# A nanobody against RNA polymerase subunit Rpo5

The target is DNA-directed RNA polymerase subunit Rpo5: MTKKFDVLTHDLVPNHILLTEEETQELLKRYSITRGQLPKIKSSDVVVKQIGAKPGDVLKIIRRSLTAGKAVAYRLVID

The starting nanobody, numbered sequentially rather than by an antibody scheme, is: QVQLQESGGGLVQAGGSLRLSCAASGRTDSIFLIGWFRQAPGKEREFVAAIRLSDGYANYADSVKGRFTISRDNAKNTVYLQMNSLKPEDTAVYYCAALLKGYGTANYNYWGQGTQVTVSS

Predicted structure:
Amino acid sequence: MTKKFDVLTHDLVPNHILLTEEETQELLKRYSITRGQLPKIKSSDVVVKQIGAKPGDVLKIIRRSLTAGKAVAYRLVID
Amino acid sequence: QVQLQESGGGLVQAGGSLRLSCAASGRTDSIFLIGWFRQAPGKEREFVAAIRLSDGYANYADSVKGRFTISRDNAKNTVYLQMNSLKPEDTAVYYCAALLKGYGTANYNYWGQGTQVTVSS
Repeated sequence: MTKKFDVLTHDLVPNHILLTEEETQELLKRYSITRGQLPKIKSSDVVVKQIGAKPGDVLKIIRRSLTAGKAVAYRLVID
Repeated sequence: QVQLQESGGGLVQAGGSLRLSCAASGRTDSIFLIGWFRQAPGKEREFVAAIRLSDGYANYADSVKGRFTISRDNAKNTVYLQMNSLKPEDTAVYYCAALLKGYGTANYNYWGQGTQVTVSS
């Protein structure tokens, strides 16, 4: 019997996406910023652990609200 | 296109050890990360540990850090969870799950059927 866990697909839970290094460099160039200028998220955060992100990785966080639409944020994983 | 099979669950006394196995088959070259999750009756599923298959980078939930060790054998397409110093609160069904390359989200793509771990006091 195969069972999917629906909790991870719930629309109100923010979607955390681990960027590749290429995607990260494209982001930094597009916004003319350095890695260190990004807001931070700790490697101890359970979502960071679940997606296999390391310190130095960059996450794209997509939040969808029923009224405000889509919001995108980027965060640098730190210790 | 990926199948996962857990094994190694059972009954063990508190303070004991178990080693779980997660054997992957199918398009295993597409897997980025294998994780272990657990769910006790009446509780939400929780993250236990995960390992990147390419370089072996591993991380752990705070509740198991120092007691559990995740490891991989890429030649066998198998990931192991060594569980030491087991406590009654570790009692749960343990699932392995795979996150594919290129997806990058916390939504693991494939799940095993689960293996029961019961820790008696």

All structures and effects on binding described here are computed by a model, not measured.

## CDR1 and CDR2 around the end of the target helix

Round 1 makes the substitutions L33->K/Y57->E. The binder's L33, in CDR1, rests against target I51 and G52 at the end of a short helix, while its Y57, in CDR2, lies against K54 in the following target loop. Predicted binding is far weaker than for the starting design, which remains the baseline. The model cannot place the variant reliably. Charges may be poor replacements for these packing side chains, but the two effects cannot be separated.

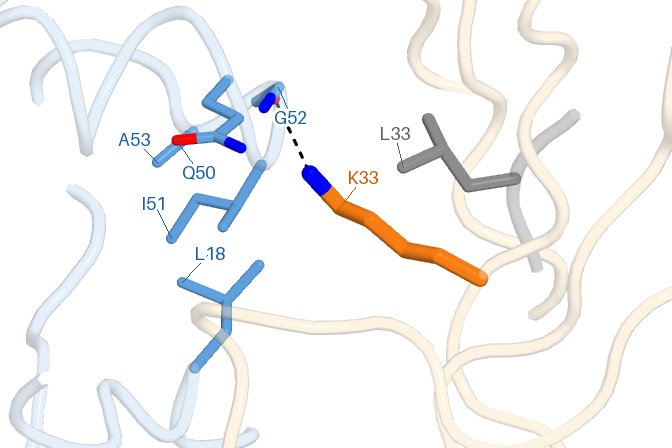
L33->K beside target L18 and Q50 to A53, with the old side chain in gray, the new one in orange and target residues in blue. Each close-up shows one of several predicted models, with close polar atoms joined by dashes; a bond that most other predictions lack is treated as absent in the text.

Round 2 tries N59->D in CDR2, where the asparagine touches target K49 and hydrogen-bonds to its backbone. The variant is expected to be a much weaker binder, and its position on the target is uncertain. An acid near a lysine can look attractive, but the likely partner here is a backbone carbonyl, to which aspartate cannot donate a hydrogen bond.

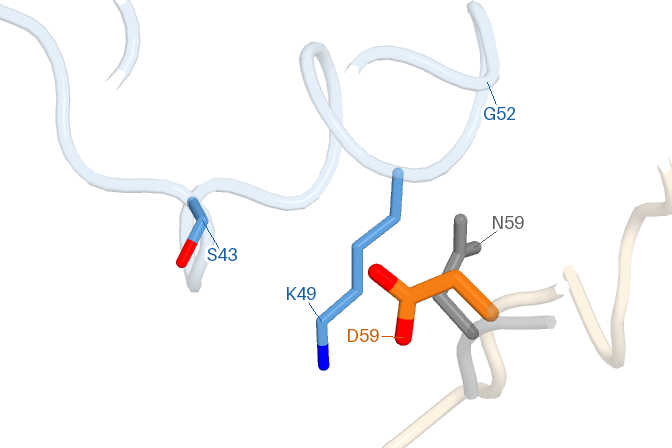
N59->D with target S43, K49 and G52.

Round 3 introduces Y57->Q alone, replacing the binder's ring against target K54. This is predicted to impair binding severely, and no dependable pose emerges. Lysine has a long hydrocarbon stem, which a broad ring probably covers better than a flexible, polar glutamine.

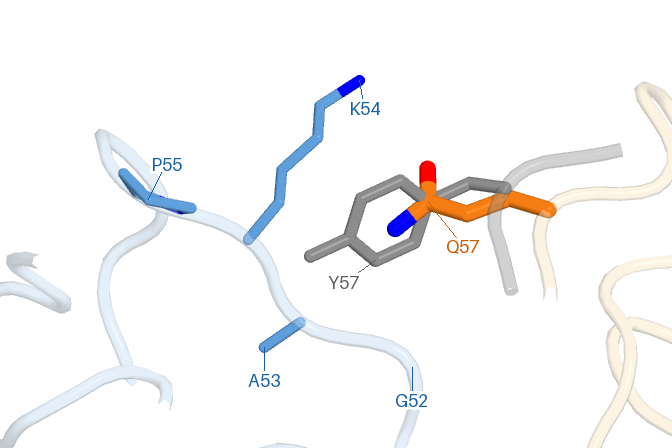
Y57->Q next to the target loop from G52 to P55.

Round 4 combines R52->G/D55->E in CDR2. The binder's R52 hydrogen-bonds to the backbone of target G52, forms a salt bridge with target D57, and lies against target K54 despite their like charges. Binder D55 pairs with that same lysine. The variant underperforms badly in silico and has no well-defined placement. Losing the arginine is a plausible cause, although the longer acid may contribute.

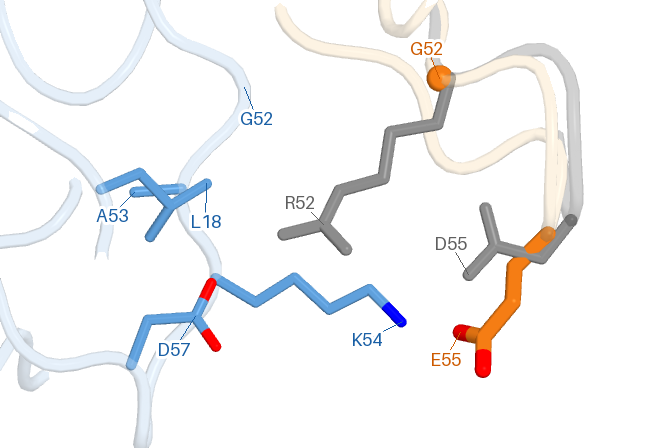
R52->G/D55->E laid onto the earlier design's pose, near target G52, K54 and D57.

Round 5 makes F32->Y in CDR1, whose ring sits against L18 on a target strand. Predicted binding is essentially unchanged, so the starting design stays the baseline. Tyrosine keeps the L18 contact and adds a hydrogen bond to the backbone of target I51, while binder T105 gains backbone hydrogen bonds with target N15 and H16. The new bonds may only repay the cost of taking polar groups out of water.

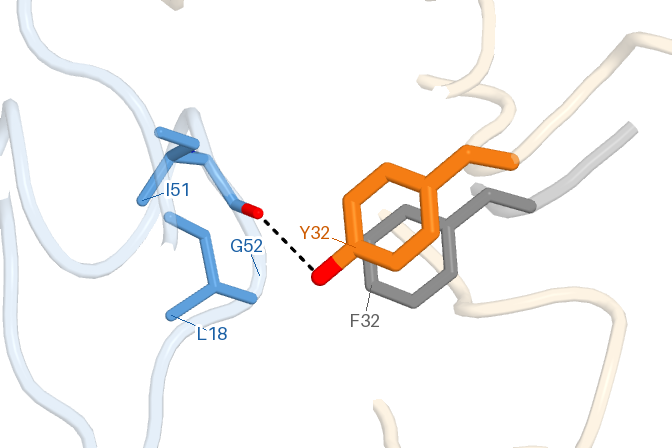
F32->Y among target L18, I51 and G52.

## The interface rim and the target loop

Round 6 brings S54->N/Y103->K. The binder's S54, in CDR2, has no persistent partner, and its Y103, in CDR3, only grazes target I17. The pair outperforms the starting design in silico and becomes the baseline. Neither new side chain holds a consistent contact with the target, so the contacts do not explain the gain, and neither substitution can be credited alone.

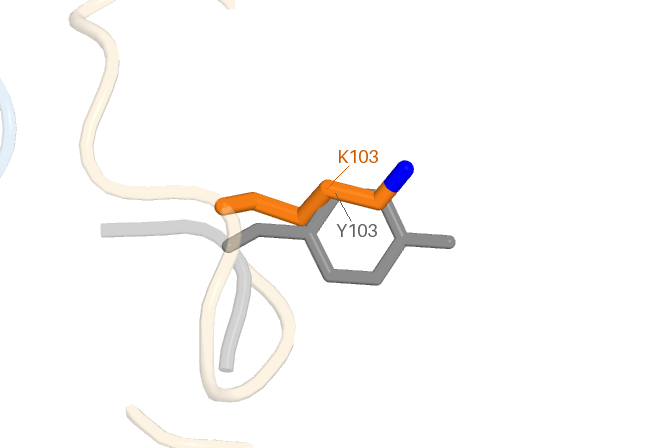
Y103->K, with no target residue close enough to be drawn.

Round 7 applies L33->Q to this new baseline, changing the leucine that covers target I51 and G52. Predicted binding is weaker. Glutamine finds a hydrogen bond to the backbone of target Q50 but gives up the leucine's packing, which suggests that nonpolar contact is worth more here than an added polar bond.

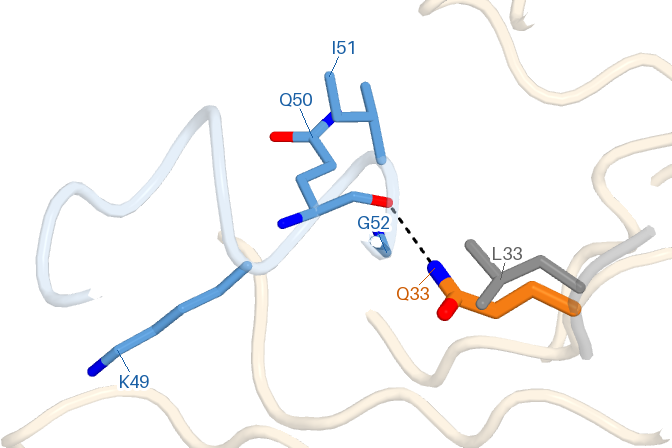
L33->Q facing target K49, Q50, I51 and G52.

Round 8 reverses a charge with R52->D, at the binder arginine that engages target G52, K54 and D57. The result is expected to be a far weaker binder, and the model settles on no reliable complex. Although aspartate could in principle complement target K54, it probably lacks the reach, cannot donate the backbone hydrogen bond, and may repel target D57. The arginine's interactions seem to outweigh its closeness to another positive charge.

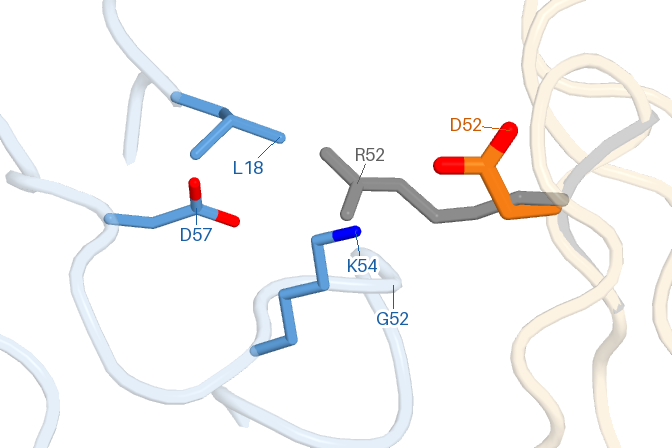
R52->D superimposed on the earlier design's pose, with target L18, G52, K54 and D57.

## CDR3 along the target strand, CDR2 along the loop

Round 9 enlarges a CDR3 side chain with A106->L, where the alanine lightly brushes target Q50 and I51. The variant performs about the same in silico and is not carried forward. Leucine reaches target V13, P14 and N15, and its backbone bonds to N15. Elsewhere, binder F47, L99 and T105 gain contacts, while F37 and Y108 stop packing against target Q50. It looks like an even trade of one surface for another.

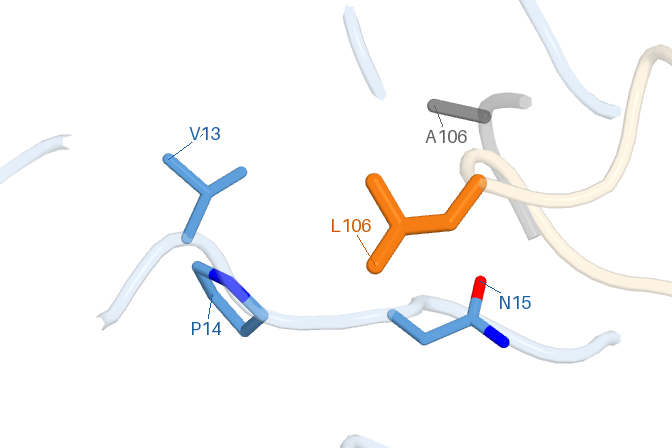
A106->L by target V13, P14 and N15, with the old binder laid onto the new pose.

Round 10 pairs Y57->Q/G104->R. The binder's tyrosine leans on target K54, and its CDR3 glycine shares a backbone hydrogen bond with target I17. Together the substitutions are predicted to impair binding.

The new R104 hydrogen-bonds to the backbone of target L18, packs against L18 and T20, and forms a salt bridge with target E23. However, binder Q57 hardly reaches K54, F32 loses target L18, and R52 loses its salt bridge to target D57. Given round 3, the glutamine is the likelier liability, though the arginine's own effect is not isolated.

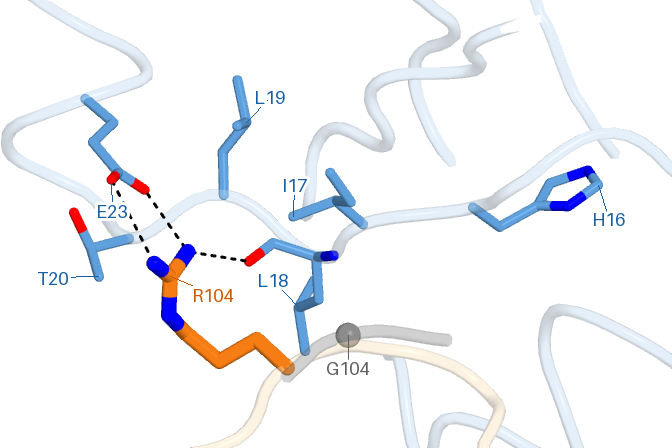
G104->R alongside target H16 to T20 and E23.

Round 11 tests Y57->I/N59->T, at the CDR2 residues that touch target K54 and K49, respectively. Predicted binding stays about level, and the baseline is retained. Isoleucine still packs against K54, and threonine both touches K49 and bonds to its backbone. Other contacts shift, with binder F47 gaining target V46 and binder D55 losing its salt bridge. The pair may be tolerated because it preserves a nonpolar surface at 57 and a hydrogen-bond donor at 59.

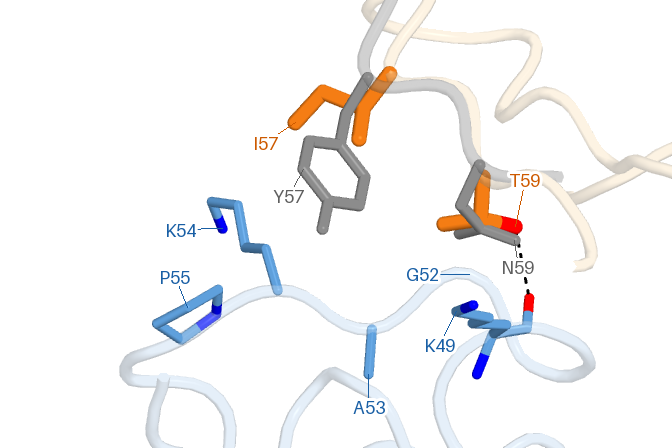
Y57->I/N59->T with target K49 and G52 to P55.

Round 12 makes G104->M on its own, at the glycine whose backbone bonds with target I17. This is predicted to improve binding, and it joins N54 and K103 in the baseline. The methionine's backbone pairs with that of target L18, and the residue also packs against that leucine. Binder K103 now touches target I17, and A106 rests on target Q50. The gain plausibly comes from adding nonpolar contact along the strand, perhaps helped by a less flexible loop.

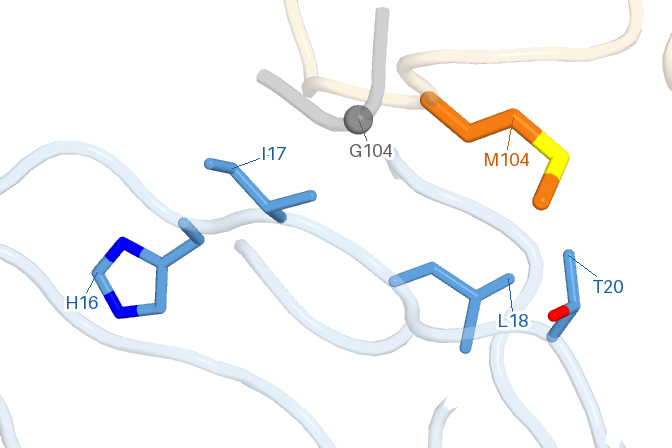
G104->M beside target H16, I17, L18 and T20.

## Packing against the strand and the helix

Round 13 introduces F32->I, replacing the CDR1 ring that meets target L18. Predicted binding is much weaker than the baseline's. Isoleucine makes no lasting contact with the target. Since tyrosine is tolerated here, the position seems to need the reach and flat face of an aromatic ring, beyond simple hydrophobicity.

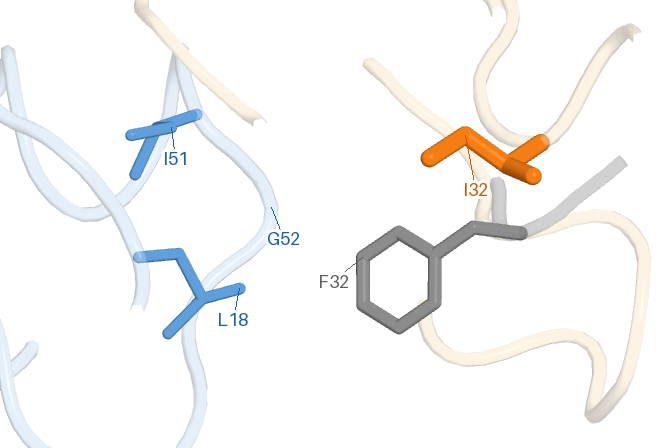
F32->I near target L18, I51 and G52.

Round 14 tries M104->N, at the methionine that packs against target L18 and pairs with its backbone. The variant underperforms in silico. Asparagine keeps both kinds of contact, but binder K103 leaves target I17 and A106 loses its backbone hydrogen bond to target Q50. A shorter, polar side chain probably suits the leucine less well and gives the rest of CDR3 less support.

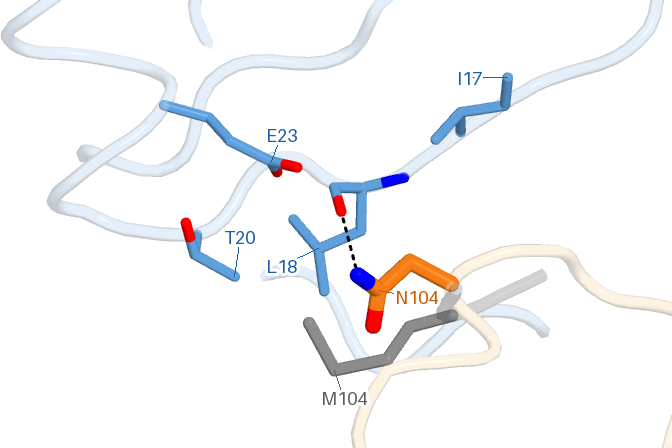
M104->N with target I17, L18, T20 and E23.

Round 15 makes L33->F at the binder leucine over target I51 and G52. This design is expected to be a much weaker binder. Phenylalanine touches the same residues, and binder L99 gains contact with I51, but F37's packing against target Q50, A106's hydrogen bond to it and K103's contact with target I17 all disappear. The ring may be too bulky, disturbing the fit of its neighbors.

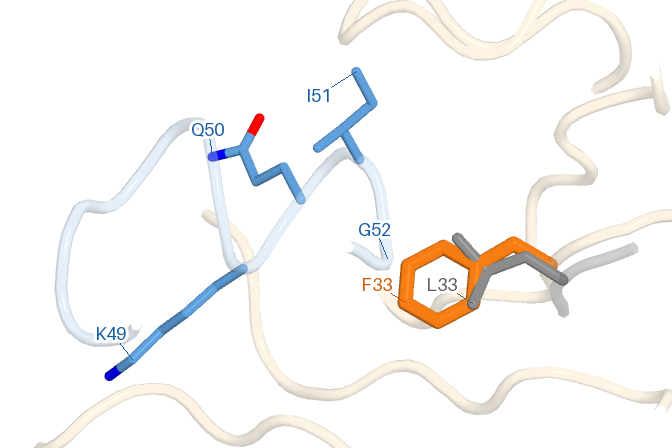
L33->F opposite target K49 to G52.

Round 16 combines N59->M/Y108->D. The binder's N59 and its CDR3 residue Y108 hold the target helix at K49 and Q50, respectively, each through packing and a hydrogen bond to the backbone. The pair is predicted to impair binding greatly, leaving no trustworthy pose. Neither new side chain can donate a hydrogen bond, and aspartate also removes an aromatic surface, so either substitution or both could be responsible.

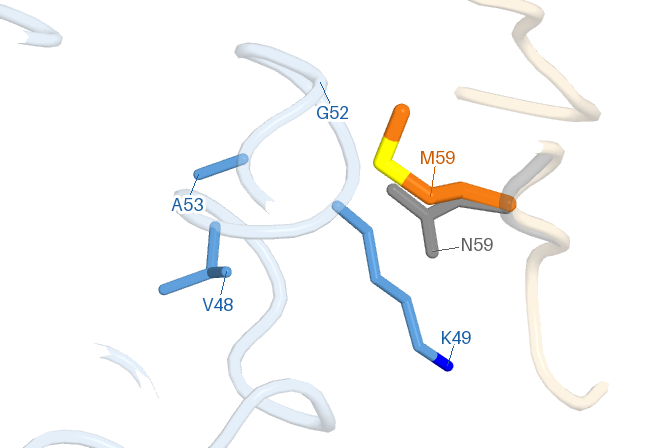
N59->M laid onto the earlier design's pose, near target V48, K49, G52 and A53.

Round 17 places T105->K in CDR3, where the threonine skims target N15, H16, I17 and I51. Predicted binding is weaker, and the baseline stands. The new lysine packs against I17, while binder K103 loses that contact. Binder A106 gains a backbone bond with target H16 but no longer rests on target Q50. The longer side chain may displace its neighbor and draw the loop away from the helix.

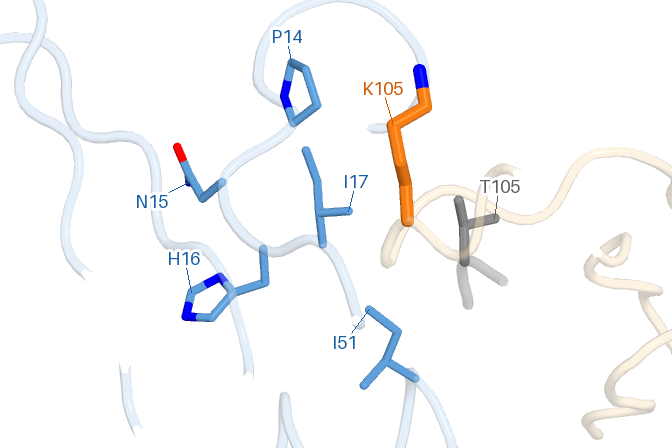
T105->K among target P14 to I17 and I51.

## The interface as a whole

The best design carries S54->N/Y103->K/G104->M. It has a confidently modelled interface and is expected to be a far stronger binder than the starting nanobody.

Its sequence is: QVQLQESGGGLVQAGGSLRLSCAASGRTDSIFLIGWFRQAPGKEREFVAAIRLNDGYANYADSVKGRFTISRDNAKNTVYLQMNSLKPEDTAVYYCAALLKGKMTANYNYWGQGTQVTVSS

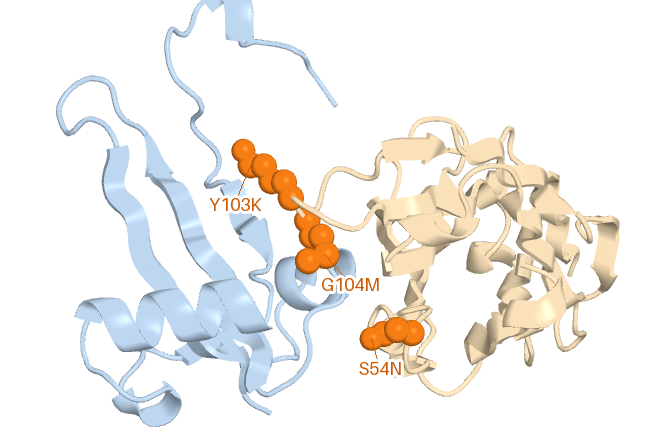
The whole final complex, with the target in pale blue, the binder in pale orange and the side chains that differ from the start as orange spheres.

The predictions favor a binder that holds Rpo5's short helix, the following loop and the neighboring strand together. At the helix, they favor a medium-sized nonpolar side chain such as leucine at binder position 33 and a neutral hydrogen-bond donor at 59. Binder A106 and Y108 contact the helix too, as do framework residues F37, F47, Y60 and D62, although the framework is never varied. At the loop, the preference is for arginine at binder position 52 and a tyrosine or other nonpolar surface at 57, with D55 pairing with target K54. At the strand, target L18 is best served by an aromatic ring at binder position 32 and methionine at 104. The binder's N54 and K103 are favored as a pair, for reasons that remain unclear.

The predictions argue against polar or bulkier residues at binder position 33, aspartate at 52 or 59, glutamine at 57, loss of the ring at 32, asparagine at 104 and lysine at 105. They favor added contacts that leave the existing hold on the helix, loop and strand intact.